# Side-chain replacements in a minibinder against an ArsR-family regulator

The target was an ArsR-family transcriptional regulator from Thermodesulfobacteriota, or possibly one domain of it. Its site was a largely nonpolar surface formed by helices near both ends of the chain.

Target sequence: MENAATLFKALAEPIRLRILALLKDGELCVCDLTETLALPQSTVSRHLAVLRTAGWIRGRKGGSWTYYSLAREPGAAGAALLDPLLGLLAATPEAARDREALAERLRAKEDGRCA

Starting binder: DKEAFKYIIKIFKYFISAAQRTGMSKEELKKKLLEFLNAFLDEEGFSEEEKEEAISFVKKALGL

A model of the two together, with the target as the first chain:
Amino acid sequence: MENAATLFKALAEPIRLRILALLKDGELCVCDLTETLALPQSTVSRHLAVLRTAGWIRGRKGGSWTYYSLAREPGAAGAALLDPLLGLLAATPEAARDREALAERLRAKEDGRCA
Amino acid sequence: DKEAFKYIIKIFKYFISAAQRTGMSKEELKKKLLEFLNAFLDEEGFSEEEKEEAISFVKKALGL
Repeated sequence: MENAATLFKALAEPIRLRILALLKDGELCVCDLTETLALPQSTVSRHLAVLRTAGWIRGRKGGSWTYYSLAREPGAAGAALLDPLLGLLAATPEAARDREALAERLRAKEDGRCA
Repeated sequence: DKEAFKYIIKIFKYFISAAQRTGMSKEELKKKLLEFLNAFLDEEGFSEEEKEEAISFVKKALGL
């Protein structure tokens, strides 16, 4: 890890921890995160940029939307820490509530659009 | 580096507060926090002596 301070500074924000917990089971688009967290897209996008720059997540283009996932590849700065971190996150009350809200969001989507 | 430990302590304080709200046992929380800390120290290549010192420092900072 070349910049451990940057890596952990990215975790020193409850919103960013909630984002990581939501990505546990696979990639999500930015709209899934904004709807689930009930936060403005600009706020969520800023936190995603911090996590991406620190090496906790990666993005890919999927048509007109960007999809985010946990950076699990061996060269990723946080990869070795993800499983212990997710174990801690599962113990928070936010994790259960966010998981339920995500499930509701995903069921409500008609055609997979971010909106 | 020492700045990384500043943030680690801040993150651990958050988890301690969250665990009080969920009813997780103090021992289960400590186990999970140490698993996370050990994973980081291993990735940084800390010797066993350095790991013991780092763990002791973090425990003191958190009152554990």

The binder's first helix ran along target A4 to L17 and reached across to target L85 to E94. Its second helix faced mainly target M1, F8 and A80 to L88. All structures and outcomes were computed predictions, not assay measurements. The starting binder served as the first lead.

## 1. Position 1

Replacing D with L at position 1 was classed as reducing predicted affinity. The aspartate had only grazed target A5, and leucine found no stable partner. Contacts did not explain the decline, and the replacement was dropped.

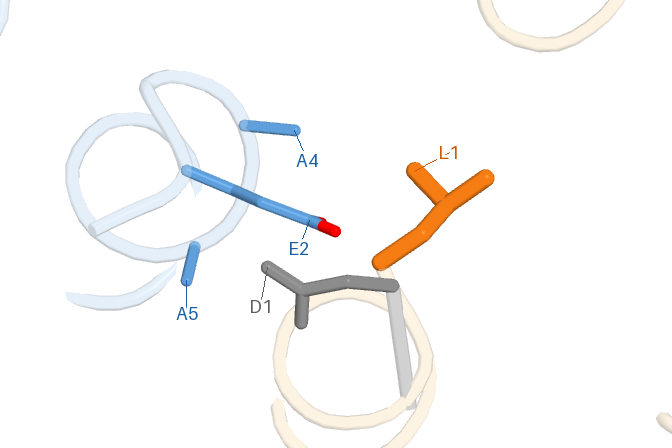
D to L at position 1 near target E2, A4 and A5, with the old side chain gray, the new one orange and target residues blue. Here and below, any dashes link polar atoms that lie close in one sampled model; the discussion ignores those that don't recur across predictions.

## 2. Positions 18 and 33

As far as predicted binding went, A to V at position 18 with L to Y at position 33 was detrimental. The two positions kept their respective partners, target T92 and L88, but binder F15 lost target L85 and binder F36 lost target L88. The added bulk may have displaced these neighbours, though neither replacement was tested alone. Both were discarded.

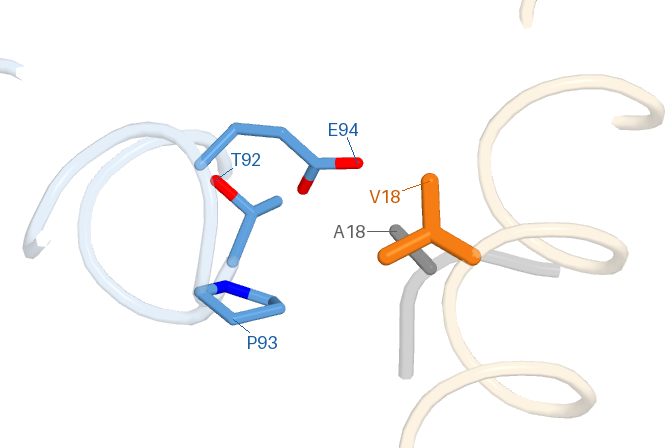
A to V at position 18, with target T92, P93 and E94.

## 3. Position 7

Against the current lead, Y to D at position 7 was predicted to bind far worse. Both residues lay against target F8 and K9. A small, charged carboxylate probably could not cover that phenyl ring and lysine stem as tyrosine had, so Y7 stayed.

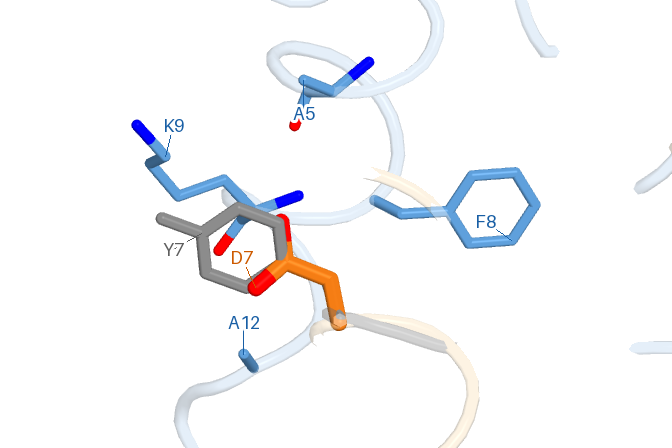
Y to D at position 7, with target A5, F8, K9 and A12.

## 4. Position 22

The design with T to I at position 22 was classed as about neutral for predicted affinity. Isoleucine gave up a hydrogen bond to the target A91 backbone and a contact with target T92, resting on target A91 and P93. Nonpolar contact may have offset the loss, or the bond mattered little. The lead was unchanged.

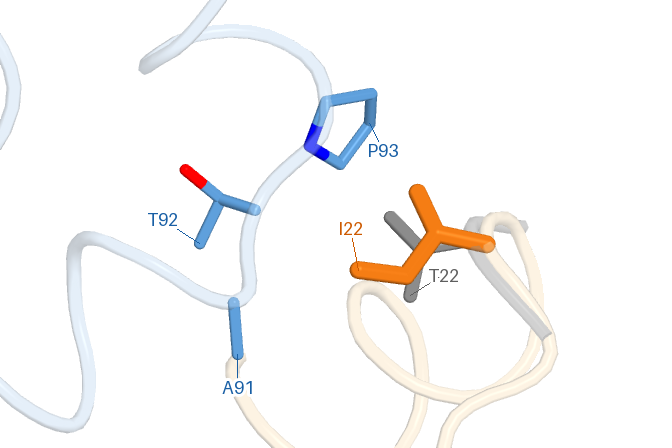
T to I at position 22, with target A91, T92 and P93.

## 5. Position 35

For modelled binding, E to K at position 35 was beneficial, and this design became the current lead. On the second helix, glutamate had only skimmed target P84, whereas lysine settled against it. Its longer hydrocarbon stem plausibly suited the proline ring, and the charge reversal may also have contributed. Binder F40 gained target L81, but had also done so in designs that brought no improvement.

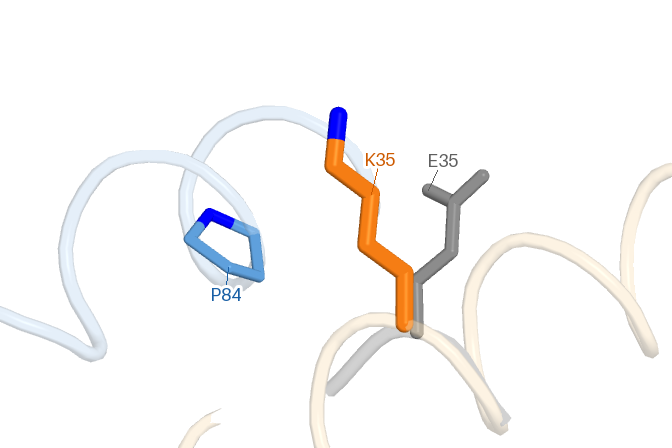
E to K at position 35, with target P84.

## 6. Position 22

Compared with the current lead, T to A at position 22 gave roughly equivalent predicted binding. Alanine lost the hydrogen bond to the target A91 backbone and only brushed target A91 and P93. Together with design 4, this suggested that the threonine hydroxyl contributed little. Alanine was not carried forward.

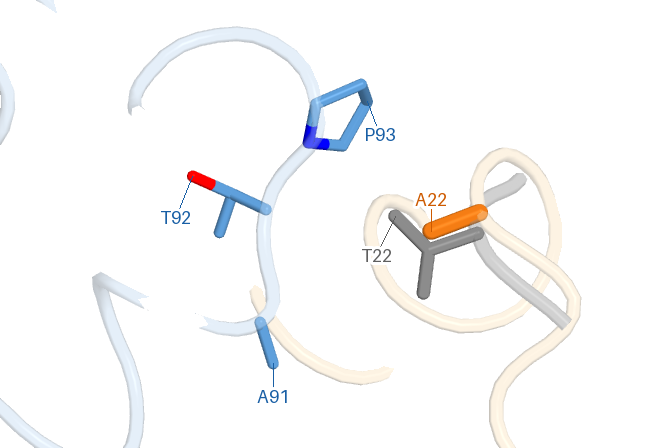
T to A at position 22, with target A91, T92 and P93.

## 7. Position 39

Replacing A with R at position 39 was classed as about neutral for computed affinity. Alanine had sat just within reach of target A80, L81 and P84. Arginine hydrogen-bonded to the backbone of the first and leaned on the other two. The cost of ordering a flexible side chain may have cancelled these gains, and A39 stayed.

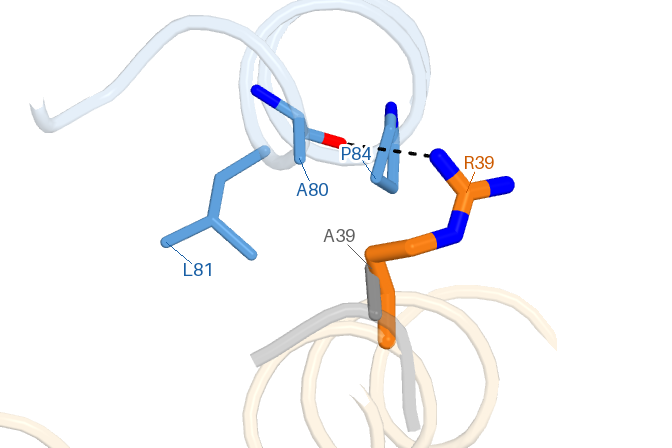
A to R at position 39, with target A80, L81 and P84.

## 8. Position 39

As far as predicted binding went, A to M at position 39 was detrimental. Methionine made firmer contact with target P84, but farther away binder R21 lost target P93 and binder T22 lost target T92. A long side chain without arginine's hydrogen bond may have shifted the binder for little return. It was dropped.

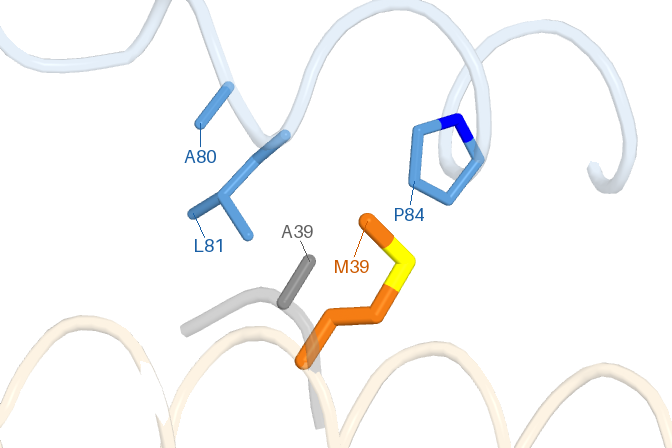
A to M at position 39, with target A80, L81 and P84.

## 9. Positions 16 and 36

Against the current lead, I to V at position 16 with F to L at position 36 was predicted to bind better, and both were kept. Position 16 had no lasting target contact either way. Leucine at 36 released target F8 but held target L81, P84, L85 and L88, while binder A4 gained target A5. The smaller side chain may have let the helices seat more comfortably, although the two replacements were not separated.

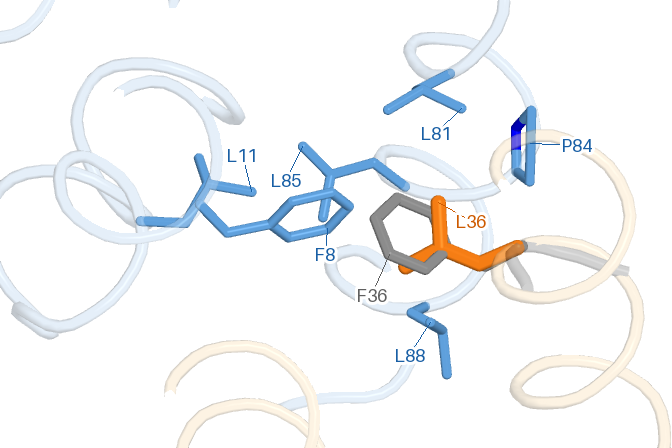
F to L at position 36, with target F8, L81, P84, L85 and L88.

## 10. Position 19

The design with A to L at position 19 was classed as enhancing predicted affinity and became the current lead. Alanine had made no consistent contact, whereas leucine reached target A91 and T92. It probably filled spare room near the end of that target helix, outweighing the contacts lost between binder T22 and target T92 and between binder M24 and target A91.

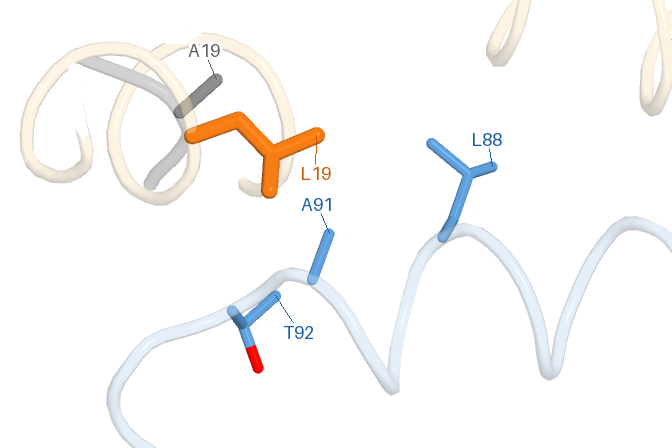
A to L at position 19, with target L88, A91 and T92.

## 11. Positions 32 and 40

For modelled binding, K to T at position 32 with F to W at position 40 was strongly detrimental. Threonine still met target L88. Tryptophan kept target F8 but traded target M1 and A4 for L11, L81 and L85, hydrogen-bonding to the L81 backbone. Binder L33, K35 and L36 each lost a partner, suggesting a displaced second helix. Either replacement could have been responsible, and neither was kept.

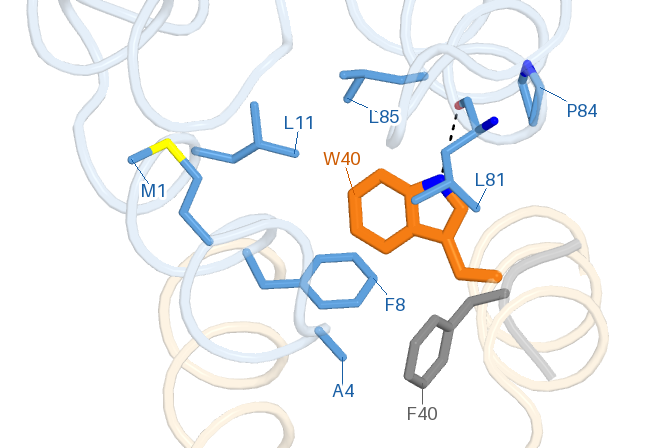
F to W at position 40, with target M1, A4, F8, L11, L81 and L85.

## 12. Position 7

Relative to the current lead, Y to I at position 7 gave far worse predicted binding and was rejected. Isoleucine retained target F8 and K9 and added target A5. However, binder K10 lost target A12, and binder E44 lost a hydrogen bond to the target M1 backbone. A branched side chain seemed a poor substitute for a flat ring.

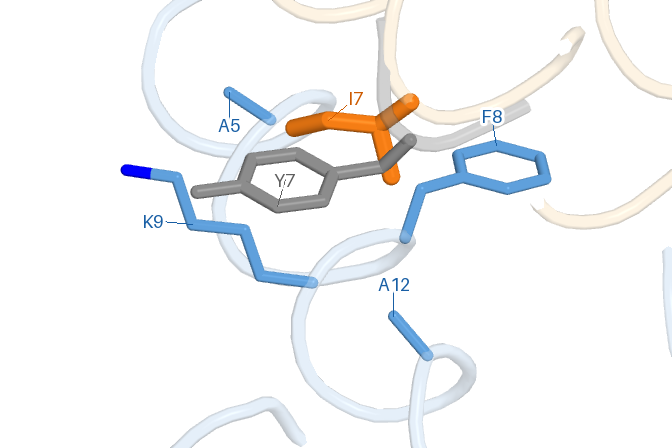
Y to I at position 7, with target A5, F8, K9 and A12.

## 13. Position 7

Replacing Y with M at position 7 was classed as greatly reducing predicted affinity. Methionine also touched target F8 and K9, but binder E3 and A4 lost target A5, and the salt bridge from binder R21 to target E94 broke. Nonpolar character alone appeared insufficient, pointing to tyrosine's shape or hydroxyl. Y7 remained.

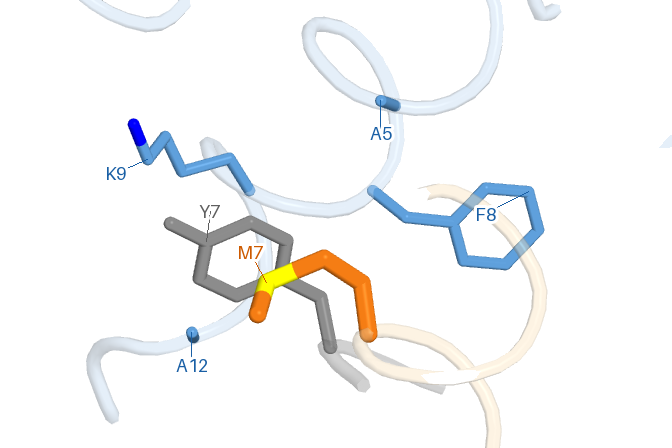
Y to M at position 7, with target A5, F8, K9 and A12.

## 14. Position 32

As far as expected binding went, K to I at position 32 was severely detrimental. Lysine had lain along target L88. With isoleucine, the binder could not be placed reliably, leaving no contacts to explain the result. Branching close to the backbone may have fitted this helical position poorly. K32 stayed.

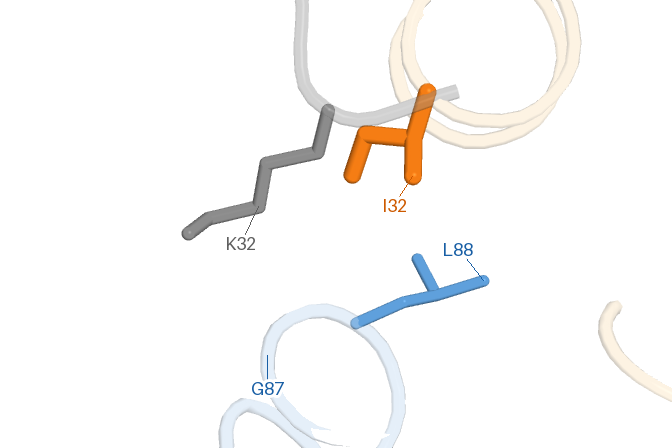
K to I at position 32, with target G87 and L88.

## 15. Positions 14 and 18

Against the current lead, Y to I at position 14 with A to L at position 18 was predicted to bind far worse. Tyrosine had covered target P14 and L17, whereas isoleucine met target A12, E13 and P14. Position 18 still touched target T92. Lost aromatic reach, crowding at 18, or both could have accounted for the decline, and the pair was discarded.

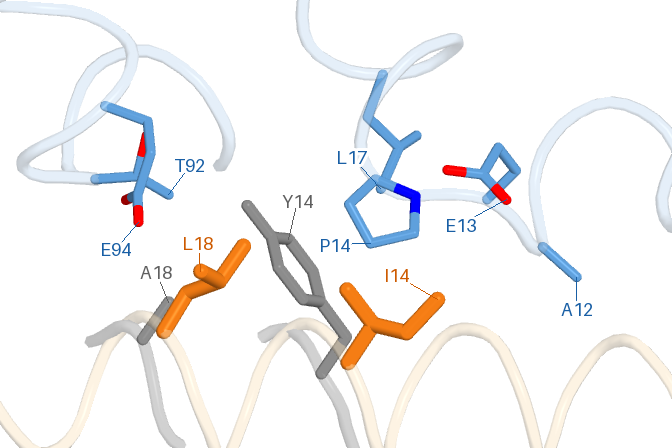
Y to I at position 14 and A to L at position 18, with target A12, E13, P14, L17 and T92.

## 16. Positions 21 and 36

The design with R to M at position 21 and L to W at position 36 was classed as greatly reducing computed affinity. Methionine gave up the salt bridge to target E94. Tryptophan left target L88, gaining target F8, L11 and a hydrogen bond to the target L81 backbone, while binder E43 and E44 lost interactions with target M1. The likely costs of lost charge and added bulk could not be separated. Neither replacement was kept.

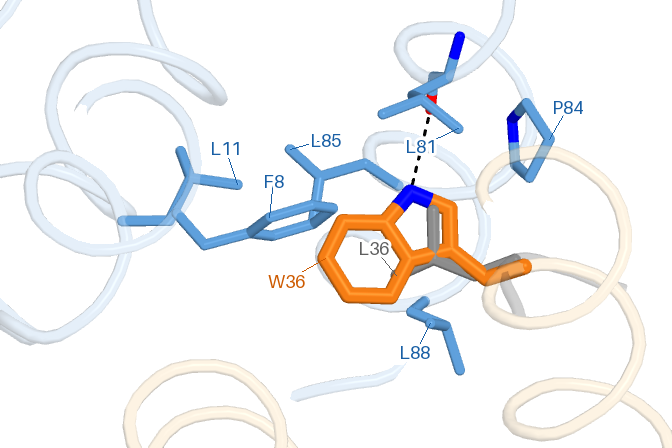
L to W at position 36, with target F8, L11, L81, P84, L85 and L88.

## 17. Positions 32 and 36

For predicted binding, K to R at position 32 with L to F at position 36 was detrimental. Arginine added a hydrogen bond to the target G87 backbone and phenylalanine regained target F8, but binder K35 lost target P84. Like design 9, this fitted a preference for leucine at 36 without isolating it. The lead was unchanged.

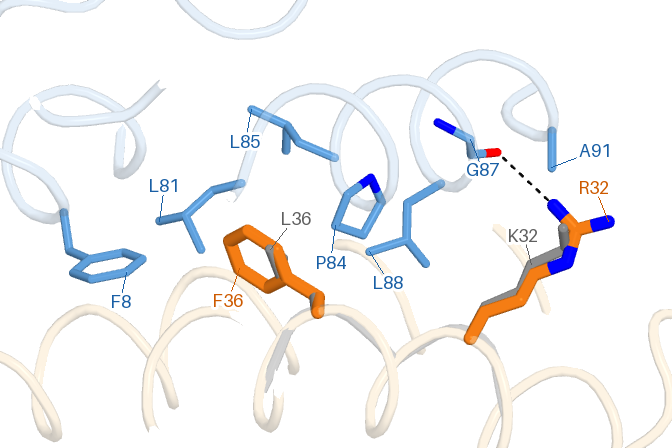
K to R at position 32 and L to F at position 36, with target F8, P84, G87 and L88.

## 18. Position 15

Compared with the current lead, F to N at position 15 gave far worse predicted binding. Phenylalanine had nestled among target L85, L88, L89 and T92, whereas the asparagine design yielded no trustworthy bound arrangement. A small polar amide presumably left this leucine-rich patch unfilled. F15 was retained.

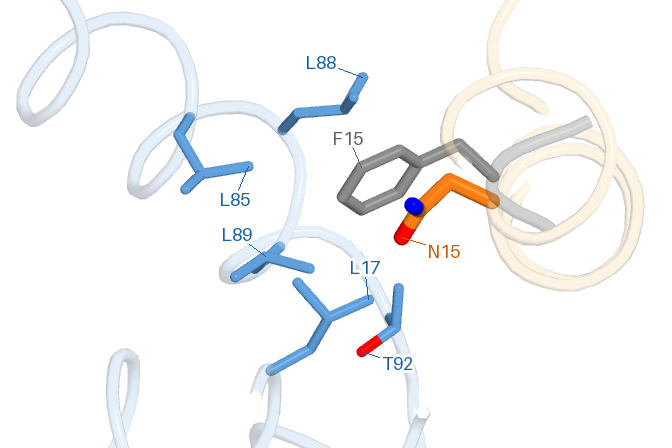
F to N at position 15, with target L17, L85, L88, L89 and T92.

## 19. Position 11

Replacing I with V at position 11 was classed as about neutral for predicted affinity. The shorter valine lost target F8 but kept target L11 and A12. Binder Y7, I8 and F40 still touched target F8, perhaps making the lost contact dispensable. Valine was not adopted.

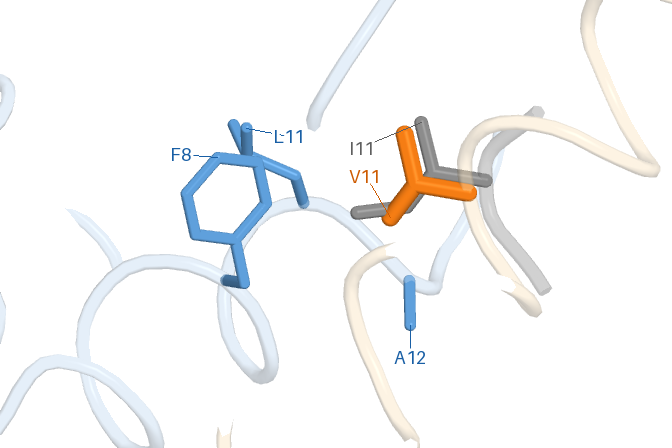
I to V at position 11, with target F8, L11 and A12.

## The resulting binder

The best design was design 10, carrying E to K at position 35, I to V at position 16, F to L at position 36 and A to L at position 19. It was predicted to bind far better than the start, with a confidently modelled interface.

Final binder: DKEAFKYIIKIFKYFVSALQRTGMSKEELKKKLLKLLNAFLDEEGFSEEEKEEAISFVKKALGL

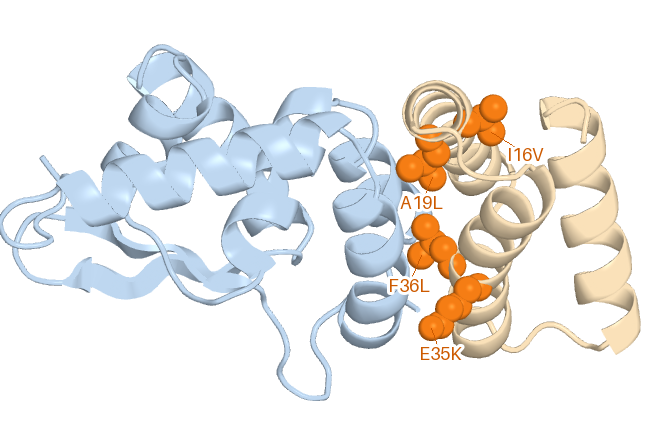
The final complex, with the target pale blue, the binder pale orange and side chains differing from the start as orange spheres.

## What this target wanted from a binder

The predictions favored two aromatic anchors on the binder's first helix: Y7 against target F8 and K9, and F15 among target L85, L88 and L89. They also favored leucine at 19, reaching target A91 and T92, and lysines at 32 and 35, alongside target L88 and P84 respectively.

Support for binder Y14, a small residue at 18, R21 paired with target E94, a medium aliphatic side chain at 36, and F40 was less direct, coming only from paired replacements. Binder position 11 tolerated valine, 22 tolerated alanine or isoleucine, and 39 tolerated arginine.

The predictions disfavored removing either aromatic anchor, and placing leucine at 1, isoleucine at 32 or methionine at 39. Paired designs with larger aromatics at 33, 36 or 40 also fell behind, even when they added hydrogen bonds. Extra contacts were no guarantee of better predicted binding, particularly where added bulk appeared to disturb the neighbouring fit.